The binder, a nanobody, covers a patch of strands, loops and helices on a CopY family transcriptional regulator from Actinomycetota. This surface mixes exposed backbone with hydrophobic and charged side chains.

Target sequence: MRRLGQLETVVMQRLWDWGRSVSVREVVEDLHKERRIAYTTVMTVLDNLHRKGLVHREKHGRAYQYHAVMSREAHTAGLLEDVLDQSPDRKATLLNFVGQLSAEEQVQLRAALAKFDEPDDIDTEE

Starting nanobody: QVQLVETGGGLVQPGGSLRLSCAASGFIFSGYGMGWARQVPGKGLEWVSYISYNGDPYYQDSVKGRFTISRDNAKSTVYLQMNSLKPEDTAVYYCATGFPIRGTGRVGISWGQGTQVTVSS

Every structure and effect on binding described here comes from computation, not experiment. Numbering is sequential along each chain and follows no antibody scheme. Each round makes replacements in the incumbent, the best design so far, within its binding loops CDR1, CDR2 and CDR3.

## Round 1

Q: The binder's Tyr53 lies along target Ala68 to Ser71, its Gly98 grazes target Val69, and its Pro100 rests on target Met70. What do p.Tyr53Asp, p.Gly98Ile and p.Pro100Ile do?

A: Computed binding goes down sharply, and the starting design stays. No reliable pose emerges. Trading a broad ring for a small charge may cost packing, and losing proline may loosen CDR3.

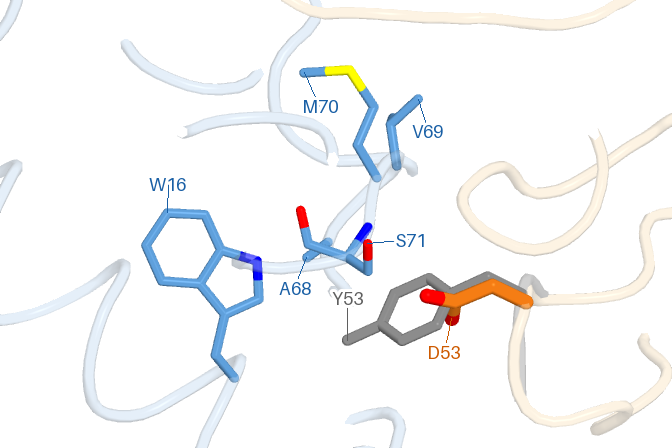
The p.Tyr53Asp site, laid onto the incumbent's pose, with the old side chain gray, the new one orange, and target Trp16 and Ala68 to Ser71 blue. In every panel, a dashed line is a polar contact in that particular model; the text counts only contacts that most of the models share.

## Round 2

Q: Three binder tyrosines meet the target: Tyr32 at Met70 and Ala74, Tyr53 at Ala68 to Ser71, and Tyr58 at Glu58 and His67. What follows from p.Tyr32Ile, p.Tyr53Met and p.Tyr58Thr?

A: The variant is far less likely to bind, by the model, and cannot be placed with confidence. The new side chains probably cover less surface than the rings.

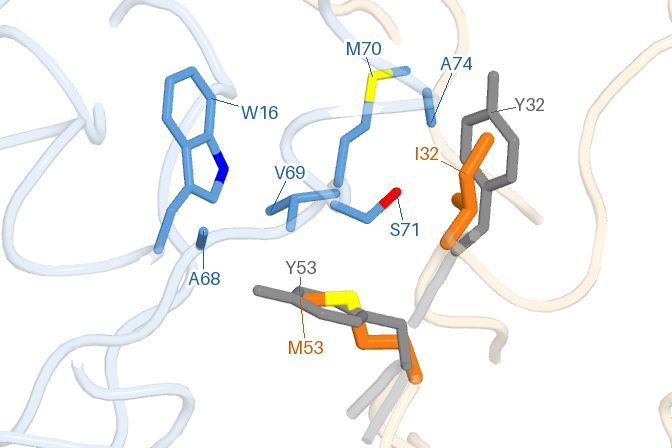
Replacements p.Tyr53Met and p.Tyr32Ile beside target Ala68 to Ser71 and Ala74.

## Round 3

Q: Binder Tyr32 and Tyr53 both touch target Met70, while binder Gly105 has no steady partner. How do p.Tyr32Thr, p.Tyr53His and p.Gly105Ala fare?

A: They are predicted to weaken binding greatly. There is no dependable pose to inspect, but the overlap with round 2 suggests that position 32, 53 or both need a large ring.

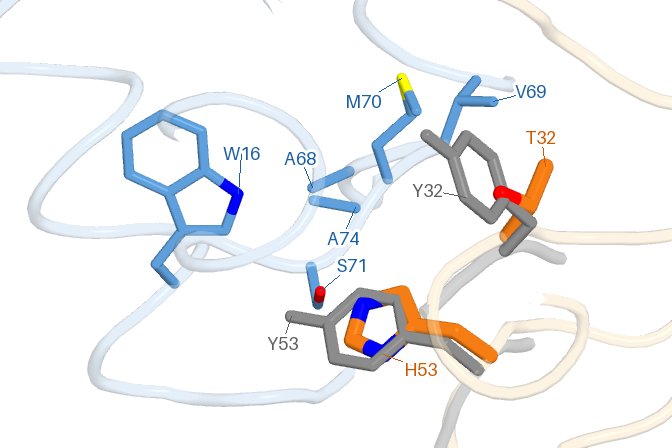
Replacements p.Tyr53His and p.Tyr32Thr near target Met70, Ser71 and Ala74.

## Round 4

Q: Binder Arg102 forms salt bridges with target Glu81 and Asp85, close to the like charge of target Arg90. Binder Gly98 and Arg106 brush target Val69 and Lys52, respectively. What happens with p.Gly98Arg, p.Arg102Asn and p.Arg106Gln?

A: Computed binding goes down. The pose shifts, with Arg98 against target Val69 and Gln106 skimming target Met1 and Arg2. The salt bridges vanish, as does the backbone hydrogen bond between binder Val107 and target Lys52. These losses seem to outweigh new bonds from the CDR3 backbone to target Arg2 and Asp85.

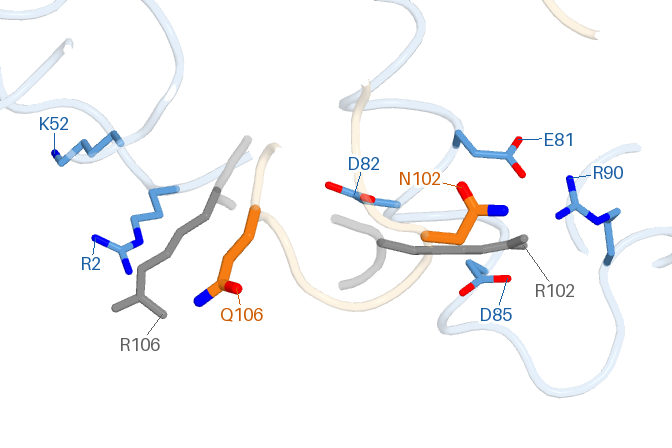
Replacements p.Arg102Asn and p.Arg106Gln with target Arg2, Lys52, Glu81 and Asp85.

## Round 5

Q: Binder Gly31 shares a backbone hydrogen bond with target Ser71, Tyr32 covers target Met70 and Ala74, and Asp56 just reaches target Gly19 and Arg20. What comes of p.Gly31Gln, p.Tyr32Lys and p.Asp56Glu?

A: The set is predicted to impair binding. Gln31 keeps the backbone bond and reaches target Ala74, Lys32 retains only target Met70, and Glu56 finds no lasting partner. Contacts also form elsewhere, so the cause is unclear, though flexible, charged lysine may suit this hydrophobic spot poorly.

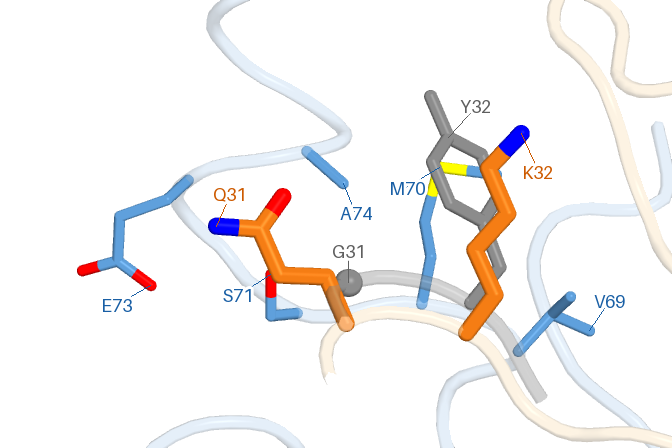
Replacements p.Gly31Gln and p.Tyr32Lys beside target Met70, Ser71 and Ala74.

## Round 6

Q: Binder Gly33 pairs its backbone with target Val69, which binder Gly98 grazes, and binder Pro100 meets target Met70. What is the effect of p.Gly33Ser, p.Gly98Leu and p.Pro100Val?

A: The result is far inferior by the score, with no trustworthy pose. Glycine permits unusual backbone angles and proline restricts them, so the replacements may reshape the loops.

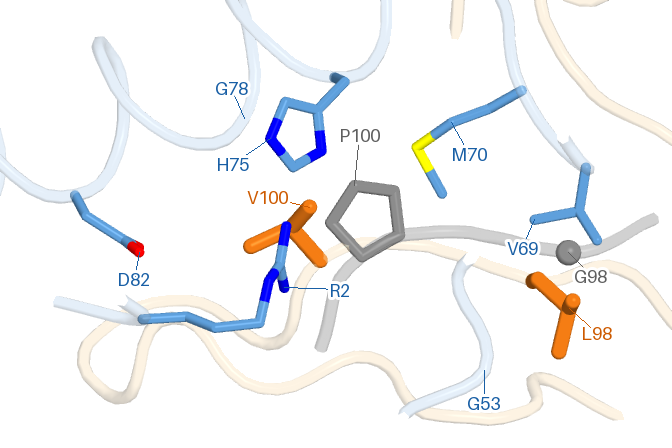
Replacements p.Pro100Val and p.Gly98Leu near target Val69, Met70 and His75.

## Round 7

Q: Binder Gly31 and Asn54 bond to the target backbone at Ser71 and Gly19, respectively, and binder Tyr32 leans on target Met70 and Ala74. What about p.Gly31Asp, p.Tyr32Phe and p.Asn54Gln?

A: Computed binding is about unchanged, so the starting design remains the incumbent. Asp31 adds a hydrogen bond to target Ser71 and packing against Ser71 and Ala74. Phe32 keeps the ring's contacts, while Gln54 touches target Gly19 without bonding. Gains and losses may cancel.

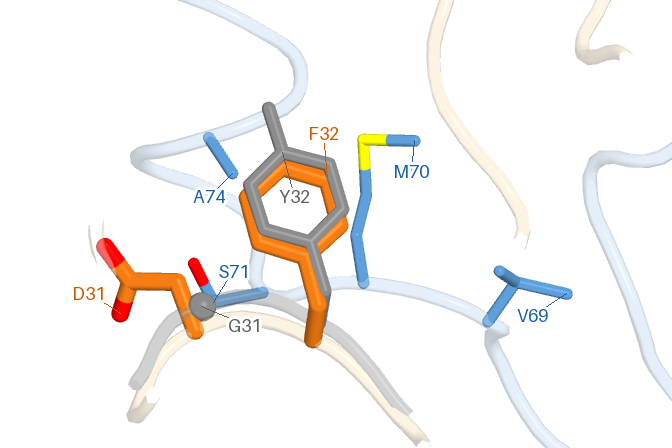
Replacements p.Gly31Asp and p.Tyr32Phe with target Met70, Ser71 and Ala74.

## Round 8

Q: Binder Tyr32 sits on target Met70 and Ala74, Tyr58 lies against target Glu58 and His67, and Arg106 hardly reaches target Lys52. How do p.Tyr32Phe, p.Tyr58Trp and p.Arg106Tyr compare?

A: They are predicted to strengthen binding, and all three enter the incumbent. Tyr106 hydrogen-bonds to target Arg51 and lies against Lys52. Phe32 holds the same contacts, and Trp58 keeps only target Glu58. A neutral ring plausibly suits the basic patch better than arginine, although no replacement is tested alone.

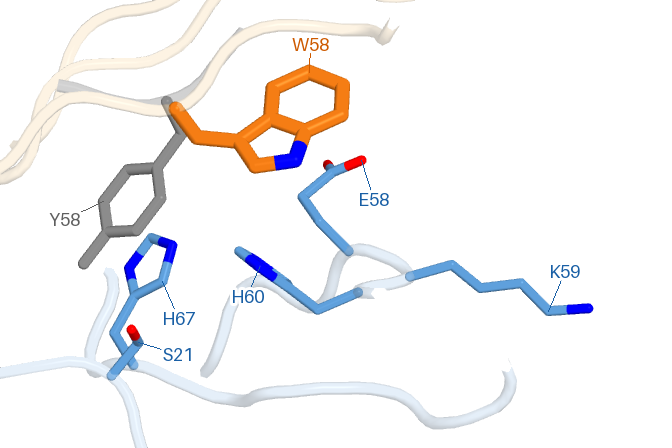
Replacement p.Tyr58Trp near target Glu58 and His67.

## Round 9

Q: Binder Gly31 bonds to the backbone of target Ser71, Gly98 skims target Val69, and Gly105 now brushes target Arg2 and Lys52. What do p.Gly31Asp, p.Gly98Pro and p.Gly105Asn bring?

A: Computed binding goes up, and all three are carried forward. Asp31 repeats its round 7 contacts, Pro98 rests on target Val69, and Asn105 nestles among target Arg2, Leu4 and Lys52. Binder Thr104 gains a backbone bond with target Arg2, while binder Pro100 and Val107 reach target Met1. Replacing two flexible glycines may steady CDR3 against the target's N-terminus.

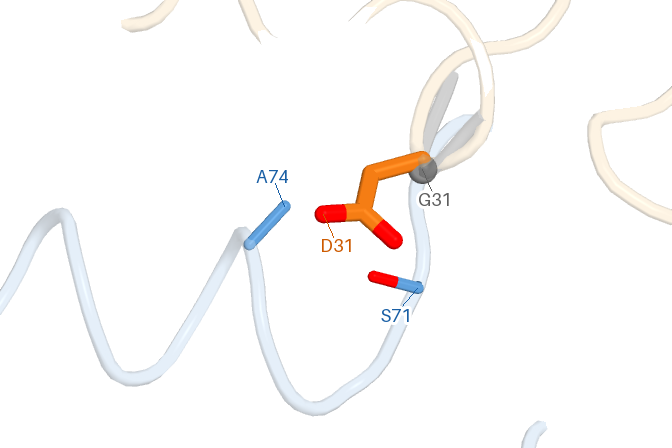
Replacement p.Gly31Asp beside target Ser71 and Ala74.

## Round 10

Q: Binder Thr104 pairs its backbone with target Arg2, Asn105 contacts target Arg2, Leu4 and Lys52, and Tyr106 engages target Arg51 and Lys52. Where do p.Thr104Tyr, p.Asn105Met and p.Tyr106Asp lead?

A: By the model, this variant is much less likely to bind. Tyr104 touches target Arg2 without the backbone bond, Met105 meets target Met1 and Arg2, and Asp106 has no stable contact despite its complementary charge. Binder Pro100 and Arg102 also lose packing, which suggests a wider disturbance of CDR3.

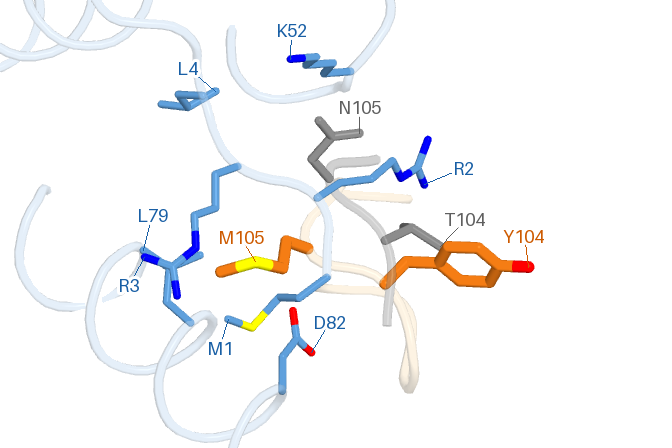
Replacements p.Thr104Tyr and p.Asn105Met with target Met1, Arg2, Leu4 and Lys52.

## Round 11

Q: Binder Tyr53 covers target Ala68, Met70 and Ser71, Trp58 meets target Glu58, and Tyr106 holds target Arg51 and Lys52. What results from p.Tyr53Phe, p.Trp58Tyr and p.Tyr106Arg?

A: The designs are about level by the score, and the incumbent stays. Phe53 keeps the ring's contacts and adds target Val69. Tyr58 regains target His67 and bonds to Ser21. These gains may offset the bond to target Arg51 that Arg106 lacks, and binder Asp31's lost contact with target Ala74.

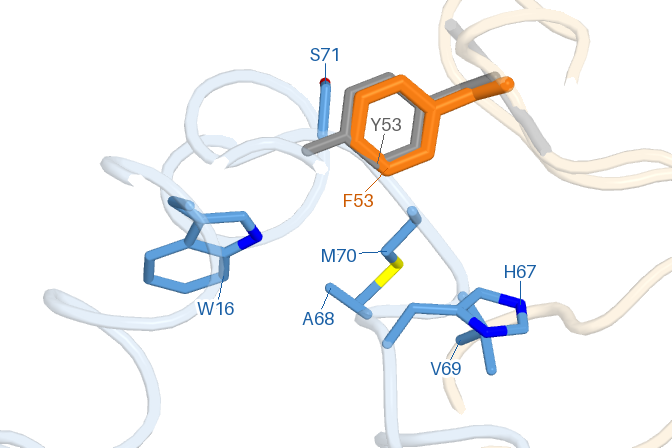
Replacement p.Tyr53Phe beside target Ala68 to Ser71.

## Round 12

Q: Binder Asp31 engages target Ser71 and Ala74, Thr104 bonds to target Arg2, and Tyr106 meets target Arg51 and Lys52. How does the design respond to p.Asp31Arg, p.Thr104Gly and p.Tyr106Arg?

A: Computed binding goes down steeply. Arg31 bonds to target Ser71 only through its own backbone, Gly104 loses the bond to target Arg2, and Arg106 merely grazes target Lys52. CDR3 packing against target Met1 also goes. Since Arg106 is tolerated in round 11, positions 31 and 104 are the likelier causes.

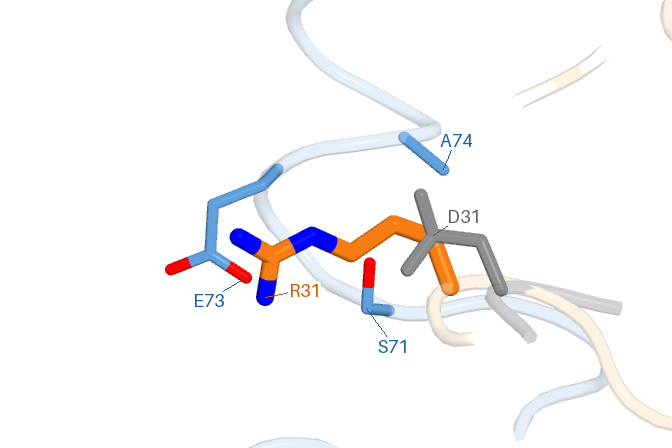
Replacement p.Asp31Arg near target Ser71, Glu73 and Ala74.

## Round 13

Q: Binder Tyr50 rests on target His56, Arg102 pairs with target Glu81 and Asp85, and Asn105 touches target Arg2, Leu4 and Lys52. What do p.Tyr50Phe, p.Arg102Asn and p.Asn105Gln do?

A: They are predicted to impair binding severely, and no convincing pose appears. Removing the charge at 102 is a plausible cause, but the two subtler replacements may contribute.

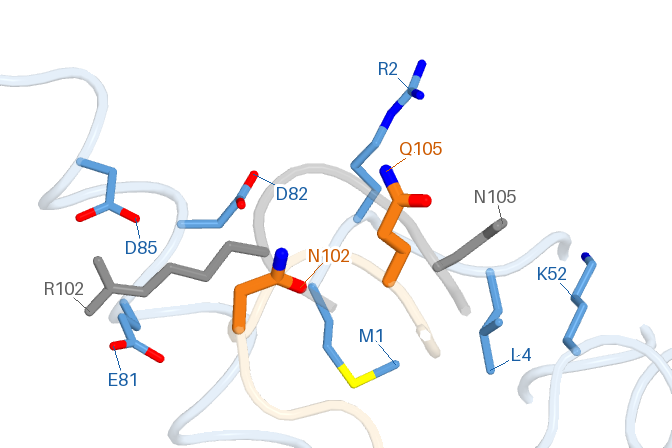
Replacements p.Asn105Gln and p.Arg102Asn, laid onto the incumbent's pose, with target Arg2, Lys52, Glu81 and Asp85.

## Round 14

Q: Binder Asp31 and Phe32 together cover target Met70, Ser71 and Ala74, while binder Arg102 bridges target Glu81 and Asp85. What follows p.Asp31His, p.Phe32Val and p.Arg102Asn?

A: By the score, the variant is far inferior. His31 still bonds to target Ser71 and Val32 still touches target Met70, but neither keeps target Ala74. Asn102 offers a hydrogen bond to target Asp85 in place of the salt bridges. CDR3 gains a bond to target Arg3 but loses Met1 packing and the Arg2 backbone bond. Lost charge pairing and thinner packing probably both matter.

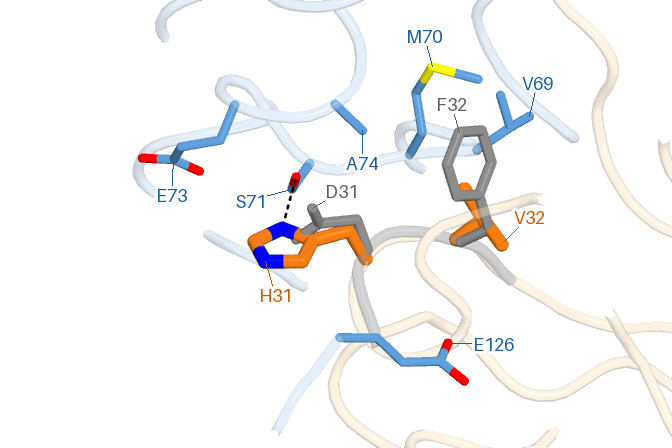
Replacements p.Asp31His and p.Phe32Val beside target Met70, Ser71 and Ala74.

## Round 15

Q: Binder Ser52 touches target His67, and the Gly103 backbone bonds to target Asp82. Binder Val107 lies against target Met1, Gly53 and Leu54 and pairs its backbone with target Lys52. How do p.Ser52Ala, p.Gly103Glu and p.Val107Glu fare?

A: The model finds this design far less likely to bind and gives it no reliable placement. A charge in valine's hydrophobic niche may be costly, as may an acid near target Asp82.

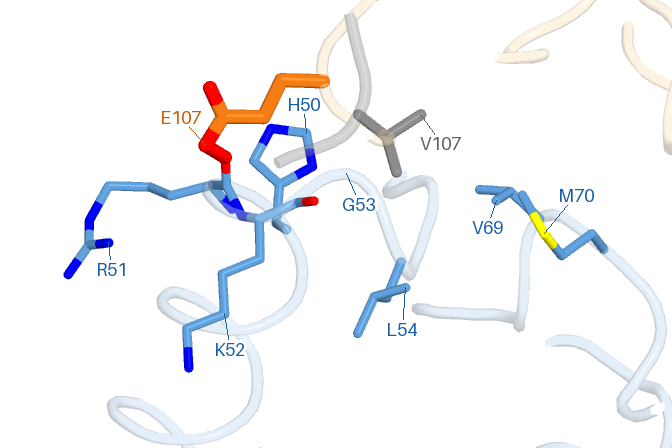
Replacement p.Val107Glu near target Lys52, Gly53 and Leu54.

## The overall best design

The round 9 incumbent is the best overall and is far more likely to bind than the start, by the model. It carries p.Gly31Asp, p.Tyr32Phe, p.Tyr58Trp, p.Gly98Pro, p.Gly105Asn and p.Arg106Tyr, and its interface is predicted with confidence.

Final nanobody: QVQLVETGGGLVQPGGSLRLSCAASGFIFSDFGMGWARQVPGKGLEWVSYISYNGDPWYQDSVKGRFTISRDNAKSTVYLQMNSLKPEDTAVYYCATPFPIRGTNYVGISWGQGTQVTVSS

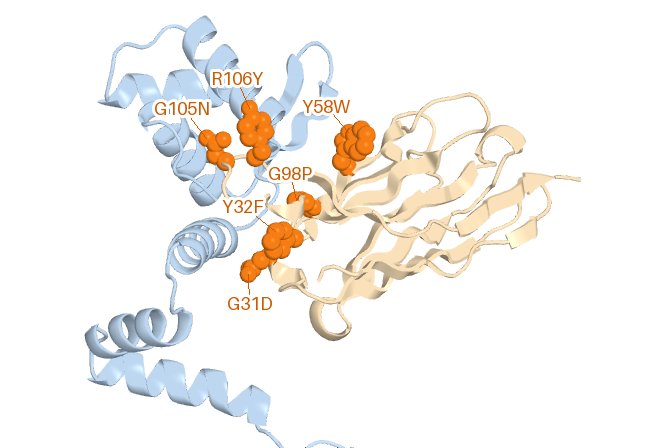
The whole final complex, with the target pale blue, the binder pale orange, and side chains that differ from the start as orange spheres.

## What this target wants

Replacements always come in groups here, so preferences at single positions are inferences. The predictions favor tyrosine or phenylalanine at binder positions 32 and 53, around target Met70. Beside them, binder Gly33 and Asp31 supply hydrogen bonds to target Val69 and Ser71. Either tyrosine or tryptophan serves at binder position 58.

In CDR3, the predictions favor prolines at 98 and 100, a positive Arg102 facing target Glu81 and Asp85, and compact, polar Thr104 and Asn105 along the target's N-terminus. Binder Tyr106 suits target Arg51 and Lys52, though arginine can be tolerated there, and hydrophobic Val107 fits against target Met1 and Leu54.

The predictions disfavor designs that drop the six-membered rings at binder positions 32 or 53, replace Pro100 or Thr104, neutralize Arg102, or put acidic side chains at 103, 106 or 107.